The binder covers a mostly helical surface of a Roadblock/LAMTOR2 domain-containing protein from Gemmatimonadota, where an exposed tyrosine and histidine lie near a pair of arginines. A 63-residue minibinder, it meets this patch with its second helix and second strand. Every statement about binding here rests on computed assessments of predicted structures, not on measurements.

Target sequence: MPTLKDLLSRLSNRSEVEAVFVVGQDGLLIDQVGPEGSDAEAVAAMAPSLLHSARELGAAARHDGLTTAVVEYADGVAIVTDVPPEMILVTFVRSGVPFGALLYELRHNREQIAKLI

Starting binder: NMKVKEIKFKGPSVKTFSKEDQKALKDFIDKAKKGELTSTEVYDYAYKLYEKYGVYLIIIEEN

Predicted complex (target, then binder):
């Protein structure tokens, strides 16, 4: 199983990835990779609220067990992944680039981490 | 590079793949277990198979 630093390095090396943020459930930034240009603390602070709202949406439609939220902007995509036990991984993707393989990798990594905890 | 301990399969049988893809898969597994592929190469290939055949590869990495 890769370390957190290994995971960040692997993700940041993908051509479609602009930035990766590791966020605690308390909304505090733990680590990041990628070009400067974002307010990283603001990104981190918003991630738990986004996942909370996504869980509420799913619950209203009788779904539970939220794992990932994909948020599409006009100029990019954010993939917000709930990583047990208490981390959130926020991955920003460039506009107009396929990210299916990235999403596969993120989902797979989350599942493997969950088995170890 | 990542070093793969084991690859498990979920979904359609490998026997339904083309002969070309079965050969490519065997080569991929060999290289992955030898640590000759980057994580991107492993997951890009895994996704390609998922997209084409609906098979899901579970990648178990060595420590």
């Amino acid at each position: 199983m890769p370390t957190l630093k290994d995971l960040l390095s692997r993700l940041s090396n993908r051509s479609e990835v602009e930035a990766v943020f590791v966020v605690g459930q308390d909304g505090l930034l733990i680590d990041q990779v990628g070009p400067e240009g974002s307010d990283a603390e603001a990104v981190a602070a918003m991630a738990p609220s986004l996942l909370h709202s996504a869980r509420e949406l799913g619950a209203a439609a009788r779904h539970d067990g939220l794992t990932t939220a994909v948020v599409e902007y006009a100029d990019g995509v954010a993939i917000v992944t709930d990583v047990p036990p208490e981390m959130i991984l926020v991955t920003f993707v460039r506009s107009g680039v396929p990210f299916g393989a990235l999403l596969y990798e993120l989902r797979h990594n989350r599942e493997q981490i969950a088995k170890l905890i | 590079n990542m070093k793969v301990k084991e690859i498990k399969f979920k979904g359609p049988s490998v026997k339904t793949f083309s002969k070309e893809d079965q050969k490519a898969l065997k080569d991929f597994i060999d290289k992955a277990k030898k640590g000759e592929l980057t994580s991107t190469e492993v997951y890009d290939y895994a996704y390609k198979l998922y997209e084409k055949y609906g098979v899901y590869l579970i990648i178990i990495e060595e420590n």

Each mutant carries one or more swaps in the binder and is compared with the parent sequence, meaning the best design up to that point.

## Mutant 1: Thr40Val

Thr40, on the binder's second helix, rests against target Arg14. Replacing it with valine gives a mutant that underperforms in silico. No reliable pose emerges, but since valine is about the size of threonine, the lost hydroxyl may matter beside the charged arginine.

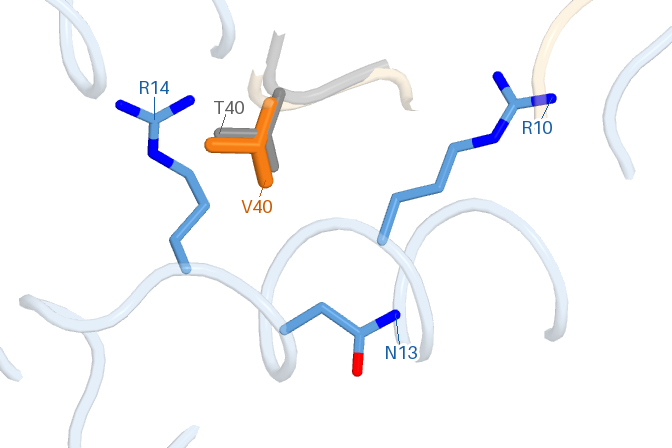
Thr40Val beside target Arg10, Asn13 and Arg14, with the old side chain gray, the new one orange and target residues blue. Here and below, any dashes link polar atoms that lie close in one sampled model; the text goes by what most predictions agree on, which may be fewer bonds.

## Mutant 2: Tyr43Trp

Binder Tyr43 lies against target Tyr104, Glu105 and His108, and hydrogen-bonds to His108 and Asn109. Tryptophan here is predicted to be damaging. It touches all four residues but makes neither hydrogen bond. Although binder Asn63 gains contact with target Met1, binder Ala46 leaves target Tyr104, and the strand loses its backbone bonds to Tyr104 and His108. The larger ring probably wedges the surfaces apart.

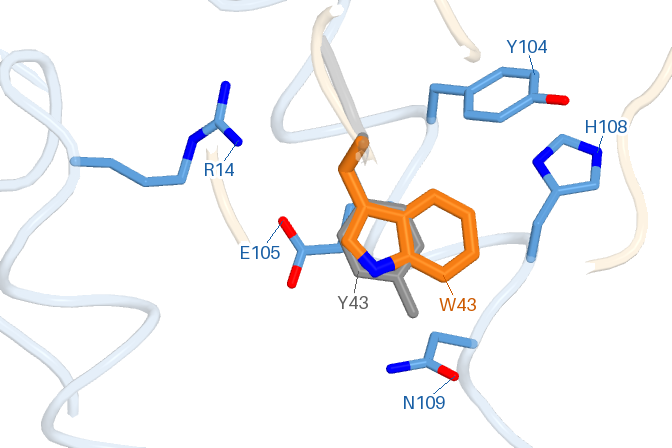
Tyr43Trp among target Tyr104, Glu105, His108 and Asn109.

## Mutant 3: Tyr43Phe

This swap removes only the hydroxyl from the same tyrosine, the hydrogen-bonding partner of target His108 and Asn109. The mutant outperforms the parent sequence in silico, and Phe43 is carried forward. The ring still meets target Tyr104, Glu105 and His108 without those bonds, suggesting that the hydroxyl does not repay the cost of burying it.

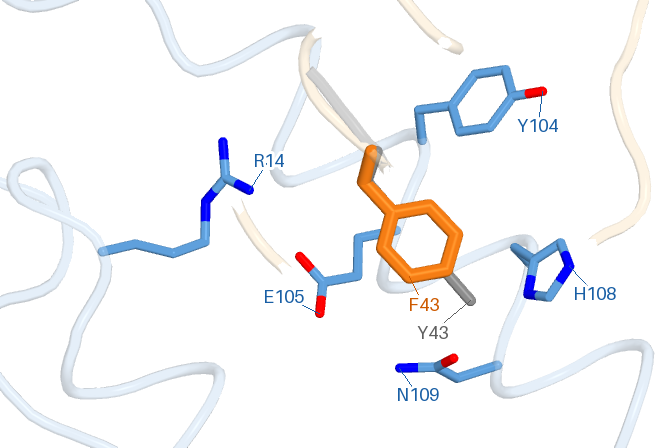
Tyr43Phe with target Tyr104, Glu105, His108 and Asn109.

## Mutant 4: Val42Ile

Val42 sits on the second helix without any consistent target contact. Isoleucine is predicted to be tolerated, with no clear gain, so the parent sequence keeps valine. The new side chain also stays off the target, which may explain the neutral result, though binder Met2 now settles against target Arg10.

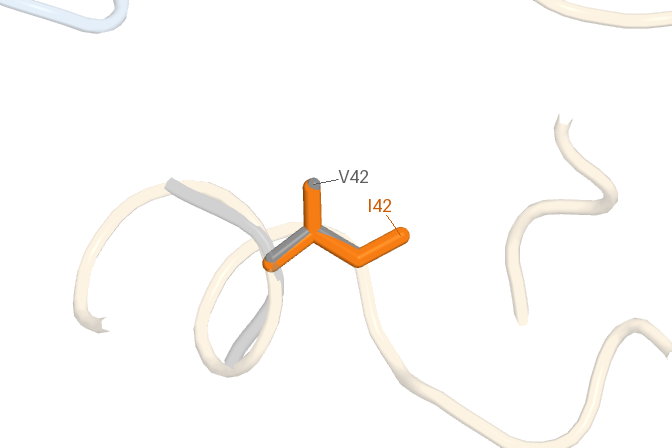
Val42Ile, with no target residue near enough to draw.

## Mutant 5: Ala46Phe/Ile58Asn/Ile59Ser/Glu61Tyr

Binder Ala46 touches target Tyr104. Along the binder's strand, Ile58 grazes target His108 and Gln112, Ile59 holds His108 through packing and a backbone hydrogen bond, and Glu61 forms a salt bridge with target Arg10. Together the swaps are predicted to be severely damaging. The complex cannot be modelled with confidence; crowding at position 46 and lost strand contacts could both contribute.

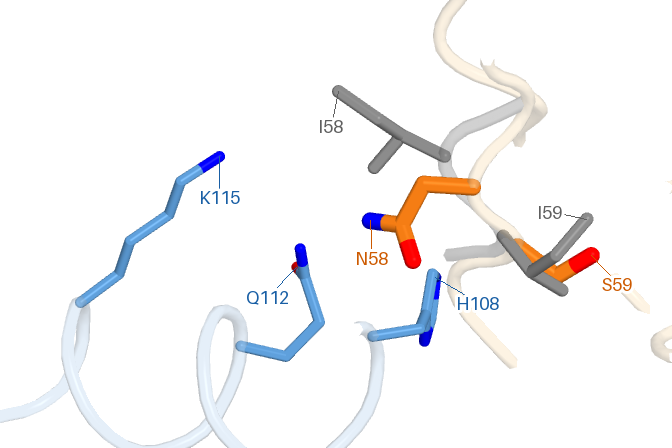
Ile58Asn and Ile59Ser laid onto the earlier design's pose, near target His108, Gln112 and Lys115.

## Mutant 6: Tyr56His

Tyr56, on the binder's second strand, leans on target Tyr104 and hydrogen-bonds to Glu111. With histidine, the design underperforms by a wide margin in silico. His56 hydrogen-bonds to Tyr104, while binder Phe43, Ala46 and the Leu57 backbone all lose hold of that residue. A polar group here seems to disturb the arrangement around the target's ring.

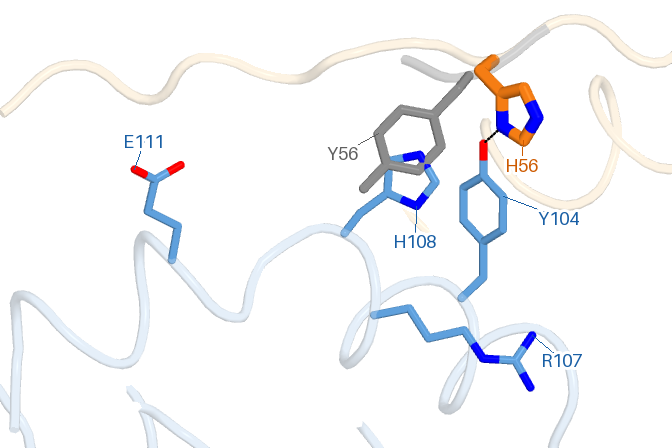
Tyr56His near target Tyr104, His108 and Glu111.

## Mutant 7: Met2Ile/Ser39Gly/Tyr50Phe/Ile59Val

Binder Met2 brushes target Arg10, and Ser39 sits against it. Binder Tyr50 contacts target Tyr104, while Ile59 engages target His108. The combination is predicted to be highly damaging and yields no dependable pose. Glycine may loosen the helix, but its effect cannot be separated from the others.

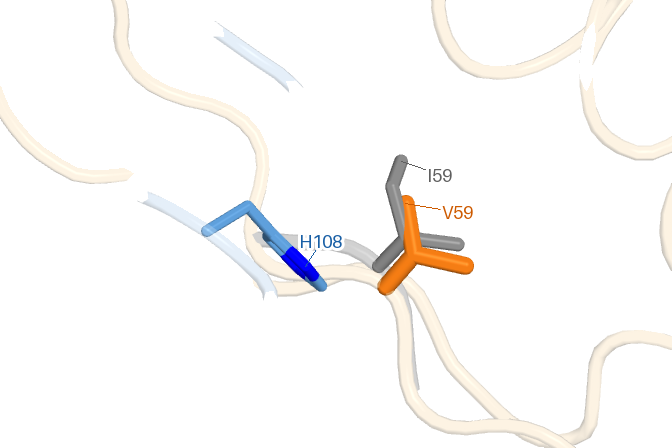
Ile59Val beside target His108.

## Mutant 8: Ile58Asn

Here binder Ile58, which only skims target His108 and Gln112, changes alone. In silico, the mutant underperforms. Asparagine gains a hydrogen bond to His108, yet it is more polar and less suited to strands than isoleucine, which may cost more than the bond returns.

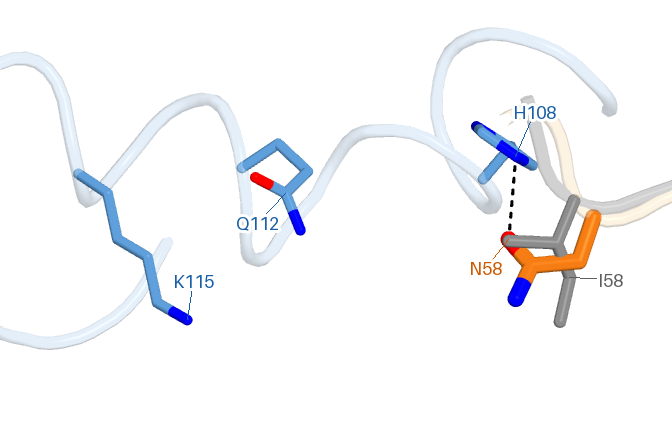
Ile58Asn with target His108, Gln112 and Lys115.

## Mutant 9: Ala46Ser

The methyl group of binder Ala46 sits against target Tyr104. Adding a hydroxyl is predicted to be strongly damaging. There is no trustworthy pose to inspect, but a snug, nonpolar contact would plausibly leave the hydroxyl with little room and no partner.

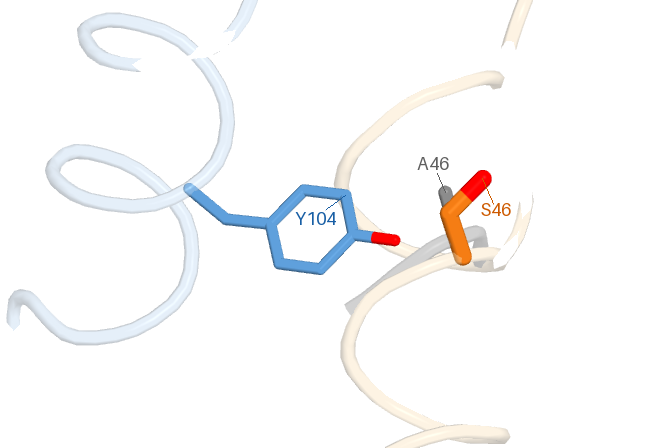
Ala46Ser next to target Tyr104.

## Mutant 10: Asp44Glu

Asp44, on the binder's helix, forms a salt bridge with target Arg14. Lengthening it to glutamate makes the design underperform badly in silico. The bridge survives and Glu44 reaches target Ala101, but it also approaches the negative target Glu16, and binder Thr40 loses contact with Arg14. Repulsion is a likely cause: reach matters as well as charge.

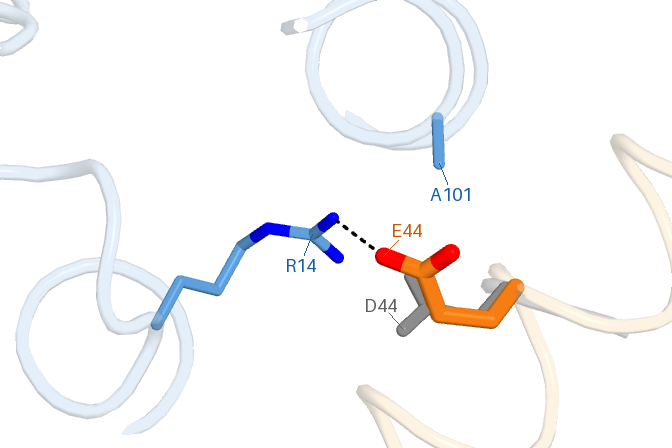
Asp44Glu with target Arg14 and Ala101.

## Mutant 11: Phe43Leu/Tyr45Phe/Tyr56Asp/Glu61Asp

Binder Phe43 contacts target Tyr104, Glu105 and His108, whereas Tyr45 has no regular partner. Binder Tyr56 meets target Tyr104 and Glu111, and Glu61 pairs with target Arg10. This set is predicted to be very damaging. Its placement is uncertain, though removing two interface rings while shortening a salt-bridging side chain could account for the result.

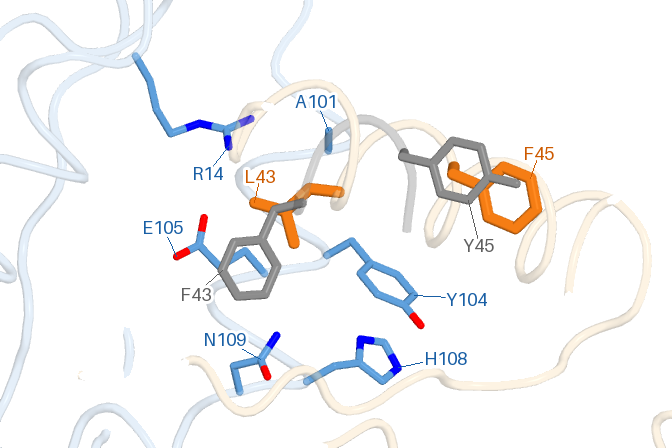
Phe43Leu and Tyr45Phe, with target residues including Tyr104, Glu105 and His108.

## Mutant 12: Lys8Tyr/Ser39Glu/Tyr45Phe/Tyr56Asp

In the binder, neither Lys8, on the first strand, nor Tyr45 keeps contact with the target. Ser39 adjoins target Arg10, and Tyr56 spans target Tyr104 and Glu111. The mutant greatly underperforms in silico, without a convincing pose. Any attraction between the new Glu39 and target Arg10 is apparently insufficient, and no single swap can be blamed.

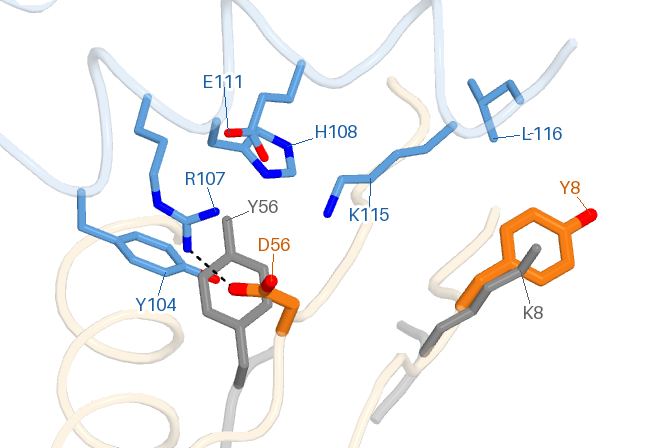
Tyr56Asp and Lys8Tyr, with target residues including Tyr104, Glu111 and Lys115.

## Mutant 13: Tyr47His/Ile58Leu/Ile60Ala/Glu61Gln

Binder Tyr47 covers target Gly100, Ala101 and Tyr104. On the strand, Ile58 and Ile60 lightly touch target Gln112, Ile58 also grazes His108, and Glu61 pairs with target Arg10. Changing all four is predicted to be severely damaging. With no reliable complex, a smaller, more polar ring at 47 and the missing charge at 61 remain only candidate causes.

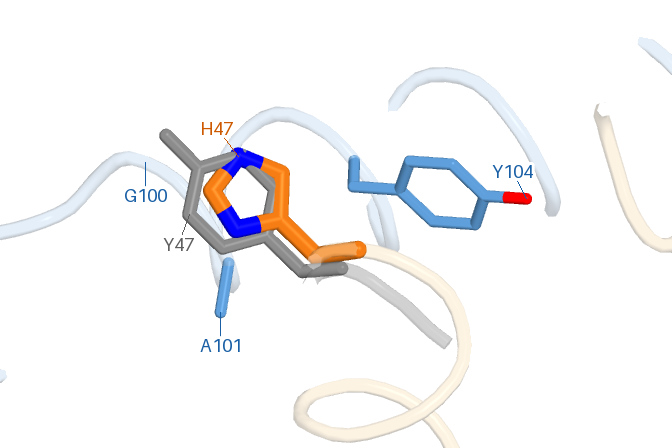
Tyr47His by target Gly100, Ala101 and Tyr104.

## Mutant 14: Thr40Met

Binder Thr40, the neighbour of target Arg14, now becomes long and flexible. The mutant underperforms heavily in silico and cannot be placed confidently. Taken with the valine result, this suggests a preference for a short, polar side chain.

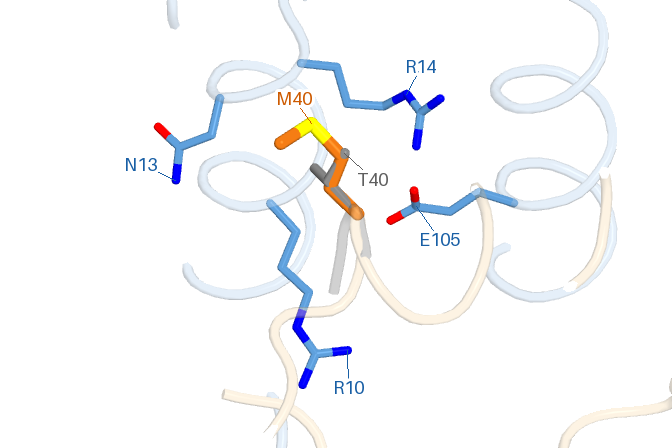
Thr40Met among target Arg10, Asn13, Arg14 and Glu105.

## Mutant 15: Tyr56Asp

Binder Tyr56, which contacts target Tyr104 and Glu111, becomes aspartate with no accompanying swaps. The change is predicted to be damaging, though less so than histidine. Asp56 trades the old packing and the Glu111 bond for a hydrogen bond to Tyr104. The surrounding contacts survive, perhaps explaining the milder penalty.

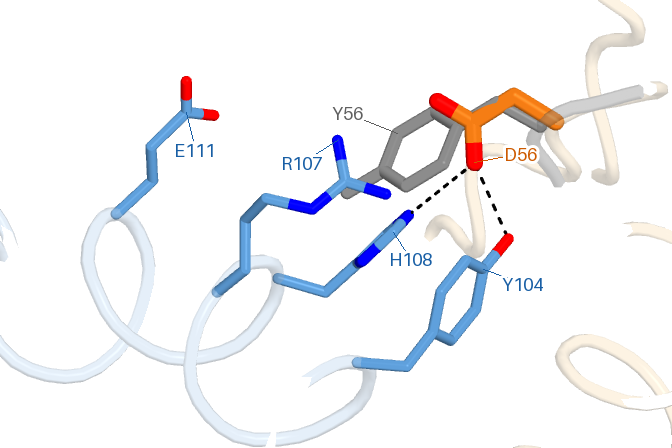
Tyr56Asp near target Tyr104, Arg107, His108 and Glu111.

## Mutant 16: Ala46Asp

This swap puts a carboxylate where binder Ala46 meets target Tyr104. In silico, the design underperforms sharply, and no credible pose is found. As with serine, the likely problem is a larger, polar group pressed against an aromatic ring.

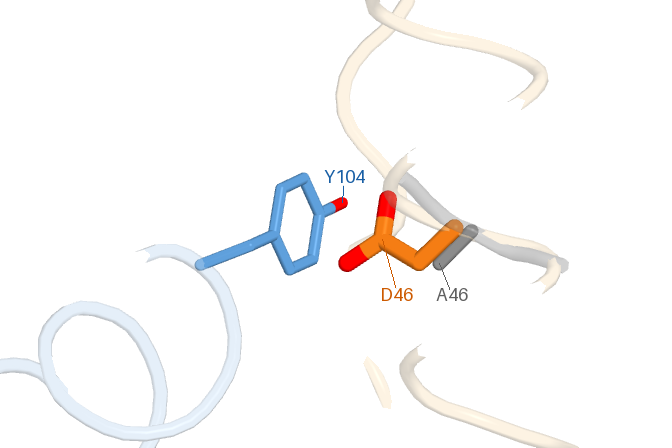
Ala46Asp laid onto the earlier design's pose, beside target Tyr104.

## Mutant 17: Ile58Val

Binder Ile58, at the fringe of target His108 and Gln112, is shortened by one carbon. The swap is predicted to be advantageous, and Val58 joins Phe43 in the parent sequence. Valine makes the same glancing contacts, so they do not explain the gain. Unlike asparagine, it preserves the branched, nonpolar character that suits a strand.

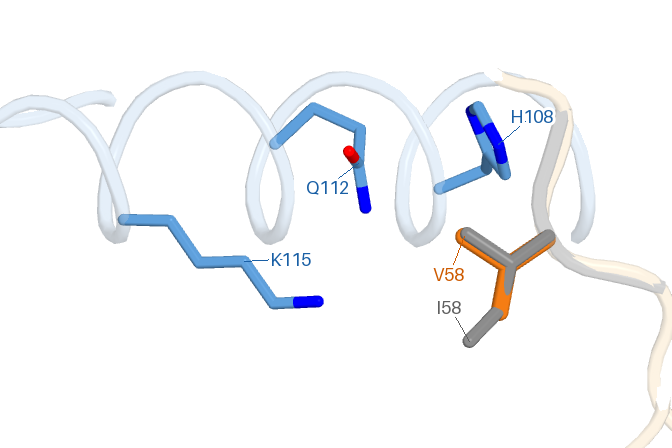
Ile58Val with target His108, Gln112 and Lys115.

## Mutant 18: Val42Ile/Tyr47Phe/Tyr56Val/Asn63Glu

Binder Val42 and Asn63 have no lasting target contacts. Tyr47 covers target Gly100, Ala101 and Tyr104, and Tyr56 meets target Tyr104 and Glu111. The mutant outperforms the parent sequence in silico, and all four swaps are kept.

Phe47 retains the old ring's contacts, Val56 rests on target His108, Glu63 reaches target Met1, and Ile42 stays off the interface. Binder Phe43 and the Ile59 backbone bond both shift from target His108 to Asn109. Binder Met2 gains target Arg10, while Thr40 loses target Arg14. Valine may fit where histidine and aspartate do not because it is nonpolar and favors strands, but the gain belongs to the group.

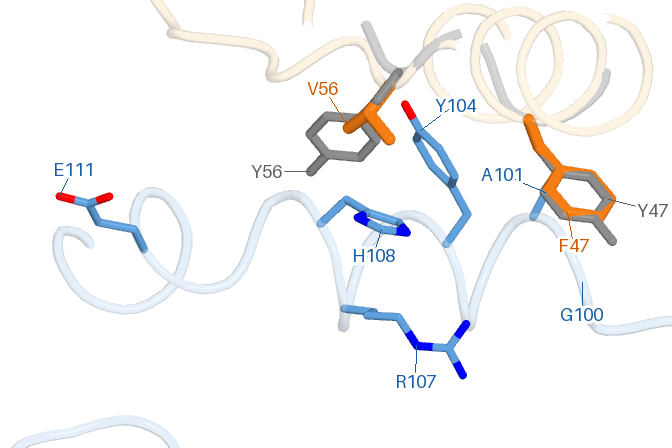
Tyr47Phe and Tyr56Val, with target residues including Gly100, Ala101, Tyr104 and His108.

## What the predictions favor

The best design is mutant 18, which carries Val42Ile/Tyr43Phe/Tyr47Phe/Tyr56Val/Ile58Val/Asn63Glu. It far outperforms the starting binder in silico, and its interface is confidently predicted.

Final binder: NMKVKEIKFKGPSVKTFSKEDQKALKDFIDKAKKGELTSTEIFDYAFKLYEKYGVVLVIIEEE

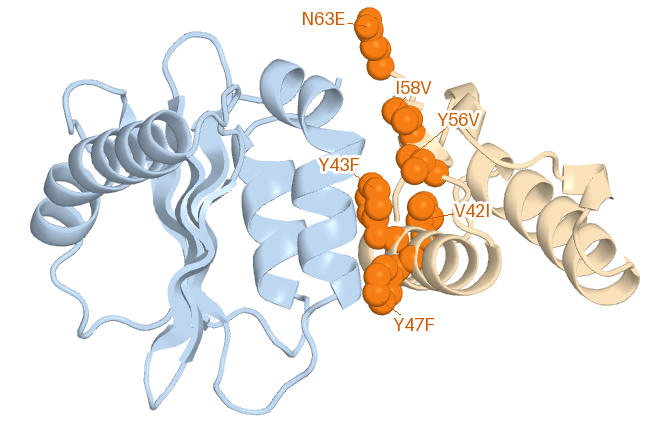
The whole final complex, with the target pale blue, the binder pale orange and side chains that differ from the start as orange spheres.

The predictions favor a largely nonpolar cradle for target Tyr104, built from aromatic rings at binder positions 43, 47 and 50 and a small alanine at 46. Phenylalanine is preferred over tyrosine or tryptophan at 43. Alongside, the backbones of binder Leu57 and Ile59 hydrogen-bond to target Tyr104 and Asn109, respectively. Valine suits position 58 and, at least with its accompanying swaps, 56.

Near the target's arginines, the models favor binder Asp44 paired with Arg14 and a short, polar threonine at 40. Binder Glu61 keeps its salt bridge to target Arg10, flanked by binder Met2 and Ser39, although none of these three is tested alone.

The changes predicted to hurt are extra bulk at 43, a longer acid at 44, nonpolar replacements at 40, and the polar replacements tried at 46, 56 and 58. At 56 and 58, that holds even when the new side chain forms a hydrogen bond with the target.